Biochemist: The target is a DUF7344 domain-containing protein from Haladaptatus, and the binder is a nanobody.

The target sequence is: MTNSPNVSDDTTAQLDQIFDILAHNHRRHALSYLIARDDGVASITELLECVGESAPDGVTGDTDSESTKNLQLSLTHIHLPKMDAAGIIDYDTRSETAHYHETRRLEQYLALAEKIGVQG

The starting nanobody is: QVQLVESGGGLVQAGGSLRLSCAASGSIDVIFNMGWYRQAPGKQREVVATSLLRGSTYYADSVKGRFTISRDNDKNTVDLQMNNLKPEDTADYYCRAIELSVSRPIERYWGQGTQVTVSS

A model of the two together, with the target as the first chain:
Amino acid sequence: MTNSPNVSDDTTAQLDQIFDILAHNHRRHALSYLIARDDGVASITELLECVGESAPDGVTGDTDSESTKNLQLSLTHIHLPKMDAAGIIDYDTRSETAHYHETRRLEQYLALAEKIGVQG
Amino acid sequence: QVQLVESGGGLVQAGGSLRLSCAASGSIDVIFNMGWYRQAPGKQREVVATSLLRGSTYYADSVKGRFTISRDNDKNTVDLQMNNLKPEDTADYYCRAIELSVSRPIERYWGQGTQVTVSS
């Protein structure tokens, strides 16, 4: 019988999980868009557009459509599932939407990183 | 503890331009997002454009190519340059800021709004 589901006994695991989420540019951009939403909800199309702006049509293959397809696959099969498994979002593959849930520790790490800059 | 002050709204003919400005003041930690929302009569408030902390931007499809958001992190201001205005852009425009803090929960702020009327 657990009497303390609080954060103290999983601080290292939660820290690693949040850093894993924040370690990828596409996940940071998707989260930034979701956090900016009034209701925290976005479609996959909106997220693809946001992430595509941060990862312009570069030389990842022969065509831009192949690069866009790869971005869509990584977003829907890797990034969104990771954020969902971490409890940062609810990812509904049938409706193709994501719903950000306020995650205080993630937001604190973003605030701390911005205050201290990149010197550390 | 953050106060948002908007300016720049008014009446303009279709095809014209306006520049909205919003300044955040008060006891500020980290302003993560600043942006503009609008609400037309009888409609839900919708996002127009947001400027995220690391220079990422988002634009609603209806304004892409016509509106440009710019942000000054030193002054905590966000401007919206609106070009080629159309009657459907008529709305109350609201500044929104999202404050992150190391020690406090996320805070979300709204301005009072500024009216934009686009006549044909």

What does the site look like?

Structural biologist: It is mostly helical, taking in target S32 to A36 and a stretch from R104 to V118, with acidic D38, E53 and E102 in loops. Numbering is sequential along each chain, with no antibody scheme. All structures and binding changes here are computed predictions, not measurements.

Biochemist: If I106K goes into the binder in the first round, is the complex more or less stable?

Structural biologist: More stable, by prediction. In CDR3, isoleucine rests against target E107. Lysine keeps that contact and adds salt bridges to target E102 and E107, so a long, positive side chain seems to suit this acidic patch. This variant becomes the current lead, on which further swaps build.

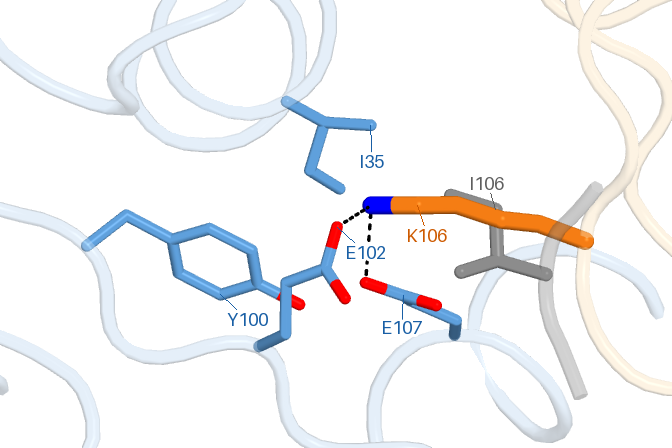
I106K is shown near target E102 and E107, with the old side chain gray, the new one orange and target residues blue. Throughout, dashed lines are the polar contacts of just the one model drawn; the text follows the consensus of the predictions, so the two can differ.

Biochemist: How does D29R compare with the current lead in affinity?

Structural biologist: It is predicted to fall short. The CDR1 aspartate forms a salt bridge with target K115, whereas arginine finds no steady partner. Reversing the charge beside a lysine probably explains the loss, and D29 stays.

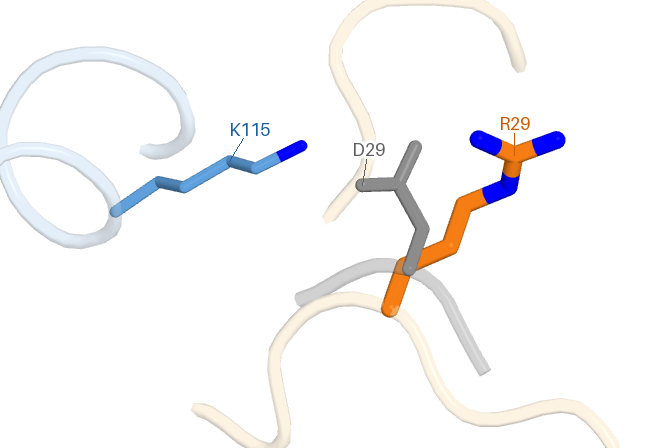
D29R is shown with target K115.

Biochemist: What does L53E do to affinity?

Structural biologist: Nothing meaningful in the prediction. The CDR2 leucine lies against target S32 and E114, while glutamate meets target R28 instead. Binder R54 loses its salt bridge to target E114, but binder N33 gains a hydrogen bond to the backbone of target S32. Such changes may cancel out. Leucine is kept.

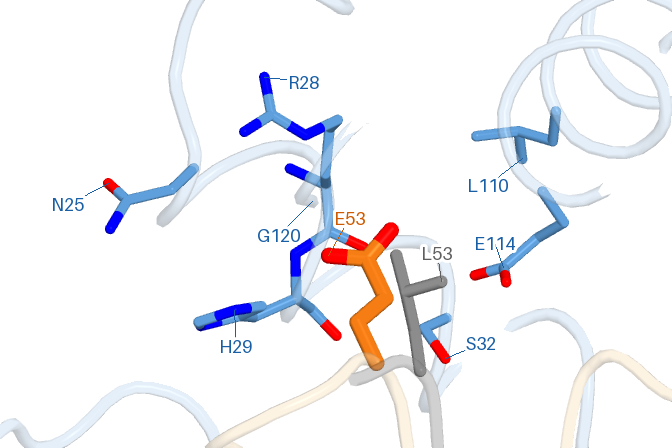
L53E is shown among target R28, S32 and E114.

Biochemist: Does S101D favour or disfavour binding?

Structural biologist: It disfavours predicted binding. The CDR3 serine only grazes target Q108 and A111. With aspartate, a backbone hydrogen bond to target R104 appears, while binder T57 loses its hydrogen bond to target E53. Those contacts offer no clear explanation, and serine remains.

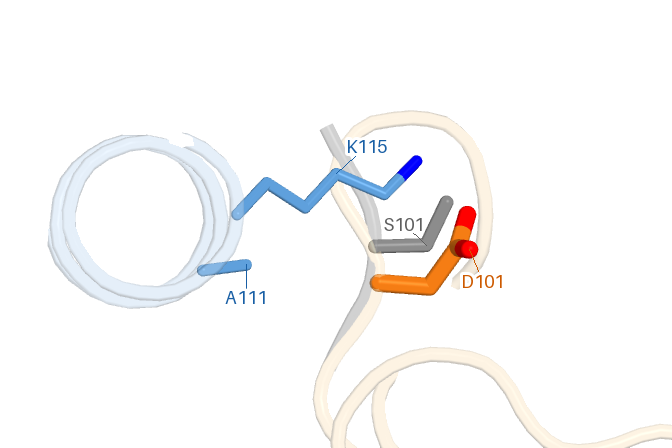
S101D is shown with target A111 and K115.

Biochemist: Is T57I a tighter or a looser binder than the current lead?

Structural biologist: Neither; computed affinity is about the same. The CDR2 threonine hydrogen-bonds to target E53, which isoleucine hardly reaches. That bond apparently contributes little, and the swap is not carried forward.

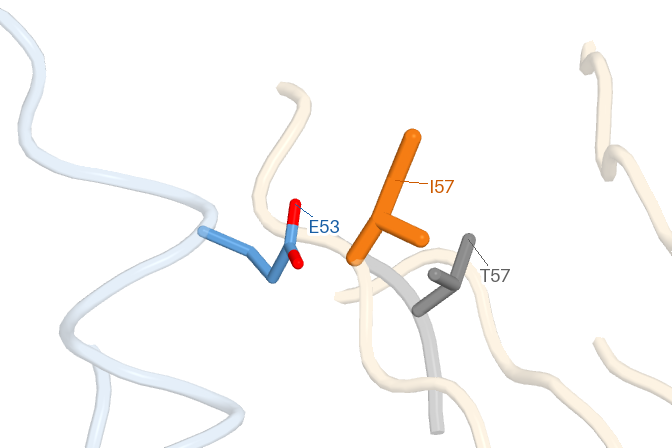
T57I is shown with target E53.

Biochemist: How would you characterise the outcome of binder R104K?

Structural biologist: Essentially unchanged binding, as modelled. This CDR3 arginine just brushes the target's own R104. With lysine, binder positions 101, 102 and 104 all make backbone hydrogen bonds to that residue, yet bring no evident benefit. The current lead keeps arginine.

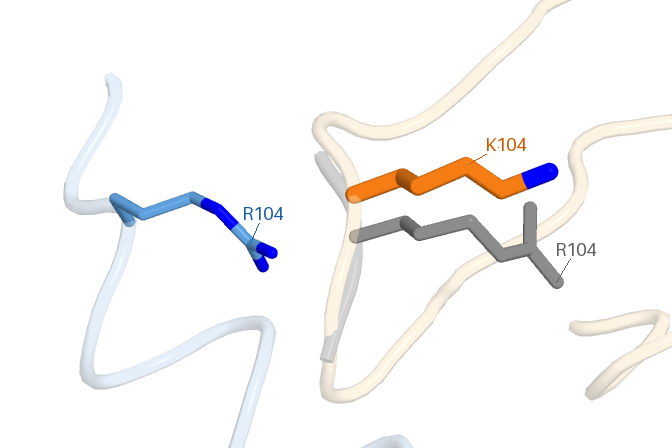
Binder R104K is shown beside target R104.

Biochemist: With N33V, is the complex more or less stable?

Structural biologist: It is predicted to be more stable. Both side chains sit against target A36 from CDR1, but nonpolar valine is plausibly a better partner for alanine's methyl group. Binder V30 also gains contact with target A111, though binder R96 loses a hydrogen bond to the backbone of A36. The current lead is now I106K+N33V.

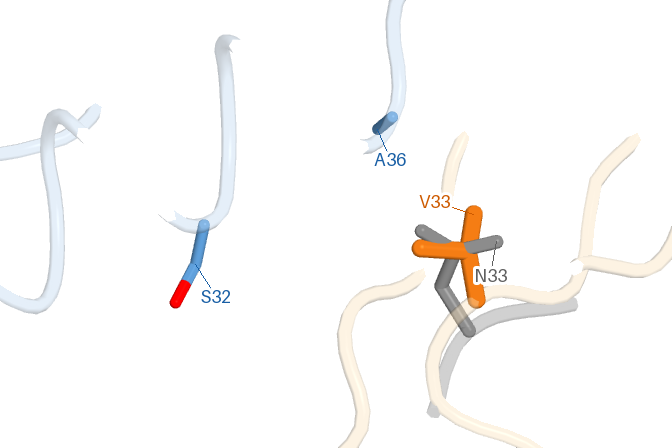
N33V is shown with target S32 and A36.

Biochemist: How does F32R compare with that design?

Structural biologist: Its predicted affinity falls short. The CDR1 phenylalanine touches target S32, I35 and E114. Arginine adds a hydrogen bond to that serine and a salt bridge to the glutamate, but gives up the isoleucine. The polar gains apparently cannot replace the nonpolar contact, so the swap is dropped.

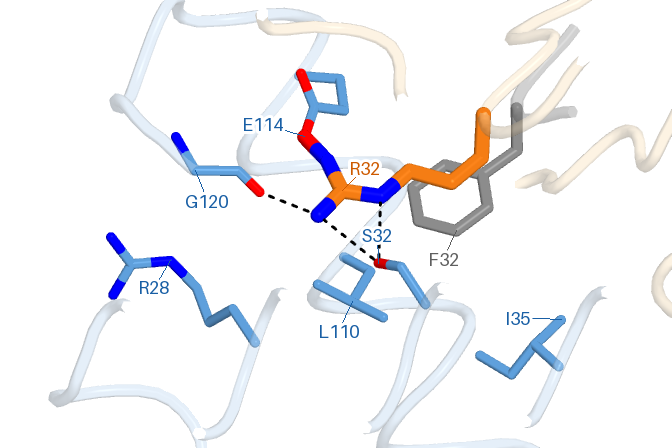
F32R is shown among target S32, I35 and E114.

Biochemist: What does Y58V do to affinity?

Structural biologist: Modelled affinity holds steady. Valine preserves the CDR2 tyrosine's contact with target Y33, which suggests that this contact does not require an aromatic ring. The current lead is unchanged.

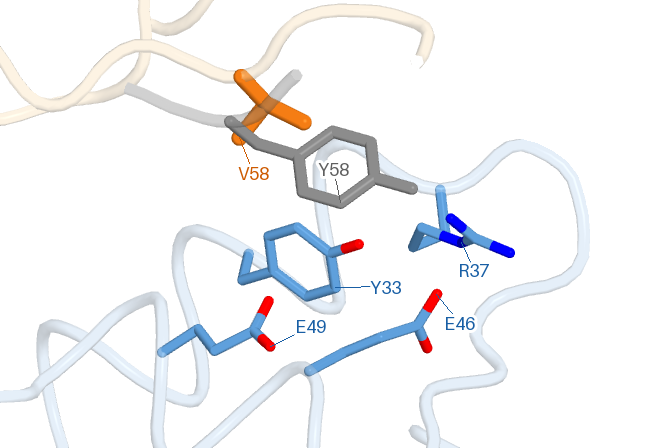
Y58V is shown with target Y33 and E49.

Biochemist: Does binder R104V favour or disfavour binding?

Structural biologist: It disfavours binding in the prediction. Like lysine, valine turns a faint touch on target R104 into a backbone hydrogen bond, so that bond cannot explain the difference. Elsewhere, binder V30 leaves target A111, and binder D61 approaches the like-charged target E49. Length or positive charge may matter indirectly here. Arginine stays.

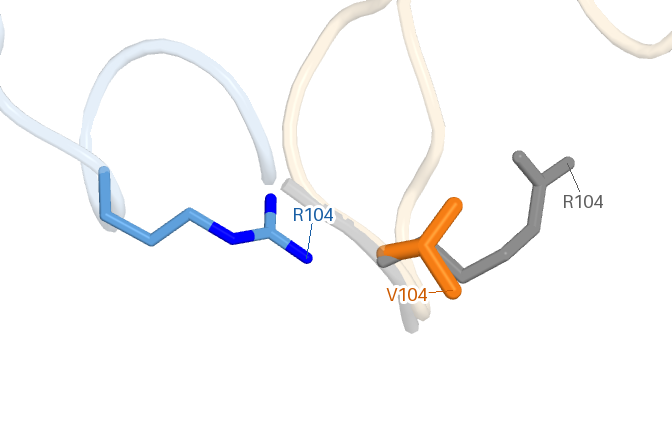
Binder R104V is shown beside target R104.

Biochemist: Is L100R a tighter or a looser binder?

Structural biologist: Far looser, by prediction. The CDR3 leucine nestles against target E107 and A111. With arginine, the nanobody cannot be placed reliably on the target, so there are no new contacts to interpret. A long, charged group may simply not fit against that helix. Leucine is retained.

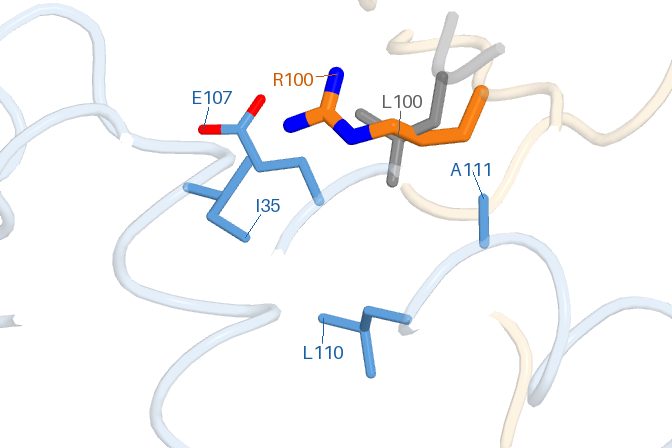
L100R is shown with target E107, L110 and A111.

Biochemist: What is the binding outcome of S101L?

Structural biologist: Impaired binding is predicted. Leucine skims target Q108 and A111 as serine does, and also target R104, without settling on any. Binder V30 and R54 lose packing against target A111 and E114, respectively. Since aspartate also does worse, the loop may prefer a small residue here, and serine stays.

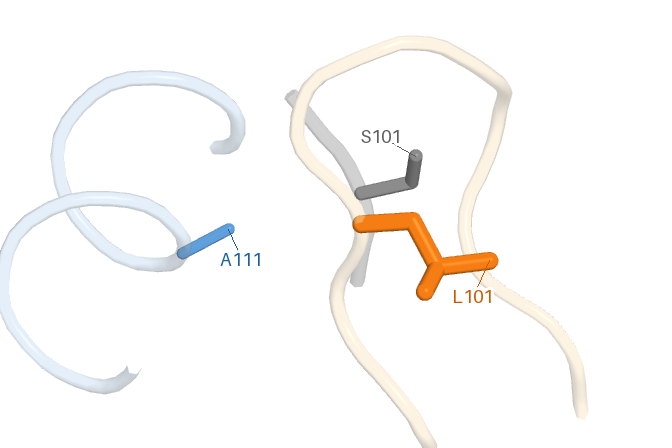
S101L is shown with target A111.

Biochemist: If Y58F goes in, is the complex more or less stable?

Structural biologist: More stable, as computed. Phenylalanine keeps tyrosine's contact with target Y33 and adds target C50. Valine also lacks the hydroxyl but only breaks even, so the gain may come from a fully nonpolar ring large enough to span both. The current lead becomes I106K+N33V+Y58F.

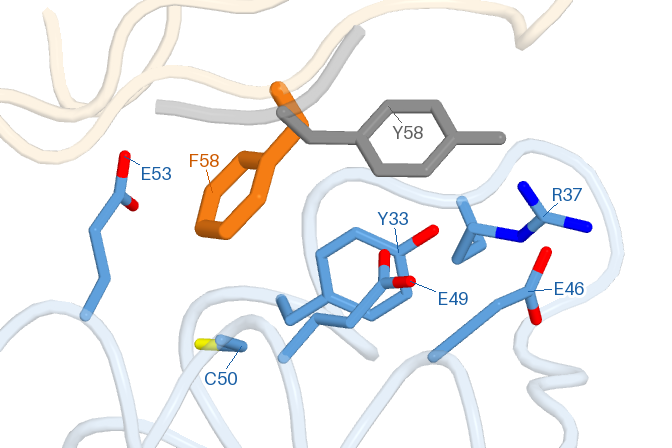
Y58F is shown with target Y33, E49 and C50.

Biochemist: How does F32L compare with the current lead?

Structural biologist: It outperforms it in predicted affinity. Going into this round, phenylalanine contacts target S32, I35 and L110. Leucine keeps the first two, while binder L52 gains contact with target Y33. Unlike arginine, leucine preserves the nonpolar contact with I35, and its smaller size may let neighbours settle, though the contacts alone do not establish that. F32L joins the current lead.

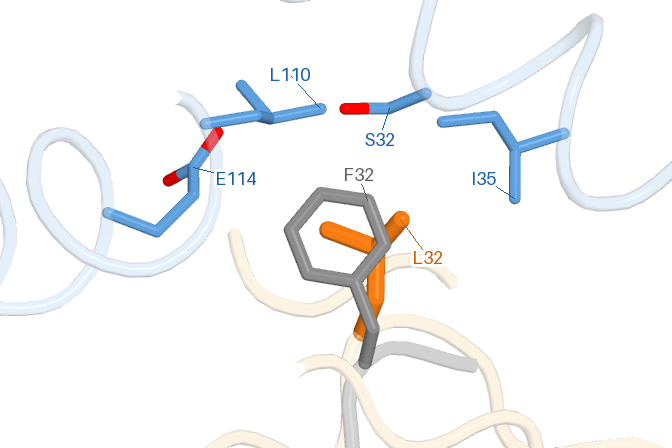
F32L is shown among target S32, I35 and L110.

Biochemist: What does S103T do to affinity?

Structural biologist: No meaningful change is expected. Serine and threonine at this CDR3 position both make only glancing contact with target R104 and Q108, so the extra methyl seems to have little to engage. Serine is kept.

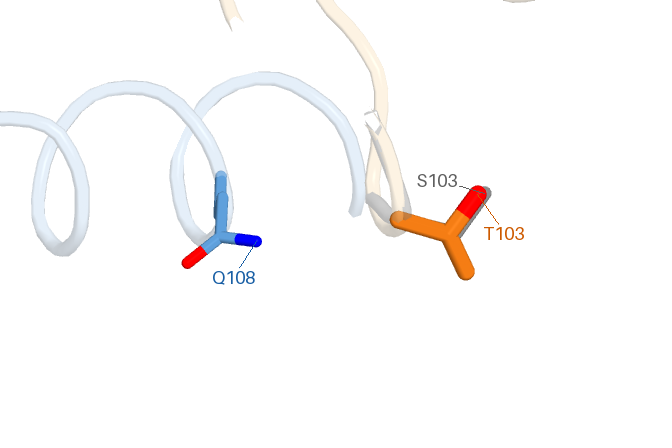
S103T is shown with target Q108.

Biochemist: Does R54K favour or disfavour binding?

Structural biologist: Neither, in the prediction. Lysine retains the CDR2 arginine's salt bridge to target E114, and adds a hydrogen bond to target N25 and contact with target H29. However, it lies near the positive target R28, and binder I98 loses contact with target A36, which may offset the gains. Arginine remains.

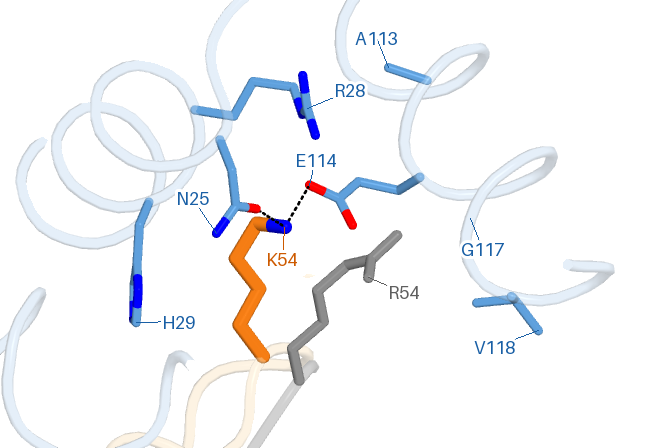
R54K is shown among target N25, R28, H29 and E114.

Biochemist: Which design comes out best overall?

Structural biologist: The one carrying F32L+N33V+Y58F+I106K. Its predicted binding is far better than the starting nanobody's, and its interface is modelled with confidence.

Its sequence is: QVQLVESGGGLVQAGGSLRLSCAASGSIDVILVMGWYRQAPGKQREVVATSLLRGSTFYADSVKGRFTISRDNDKNTVDLQMNNLKPEDTADYYCRAIELSVSRPKERYWGQGTQVTVSS

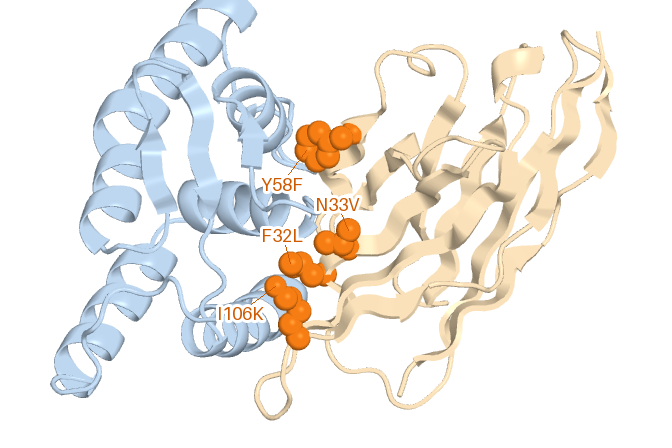
The whole final complex is shown with the target pale blue, the binder pale orange and the side chains that differ from the start as orange spheres.

Biochemist: So what does this target want from a binder?

Structural biologist: The predictions favour a nonpolar centre bordered by complementary charges. In the centre, they prefer aliphatic binder L32 against target S32 and I35, binder V33 against target A36, and the ring of binder F58 across target Y33 and C50. Binder L100 covers target E107, L110 and A111. Binder V30, L52, I98 and V102 add further packing, though no round tests them.

At the edges, they favour a positive side chain at binder 106 for target E102 and E107, and a negative one at binder 29 for target K115. Either arginine or lysine at binder 54 pairs with target E114. Binder R96 and R108, also untested, form salt bridges to target D38 and E102, respectively.

They argue against arginine at binder 29, 32 and especially 100, against enlarging binder S101 to aspartate or leucine, and against valine at binder 104. Extra hydrogen bonds alone are a poor guide. The predicted gains come with side chains that keep their main packing contacts while better matching the charge or shape of the surface opposite.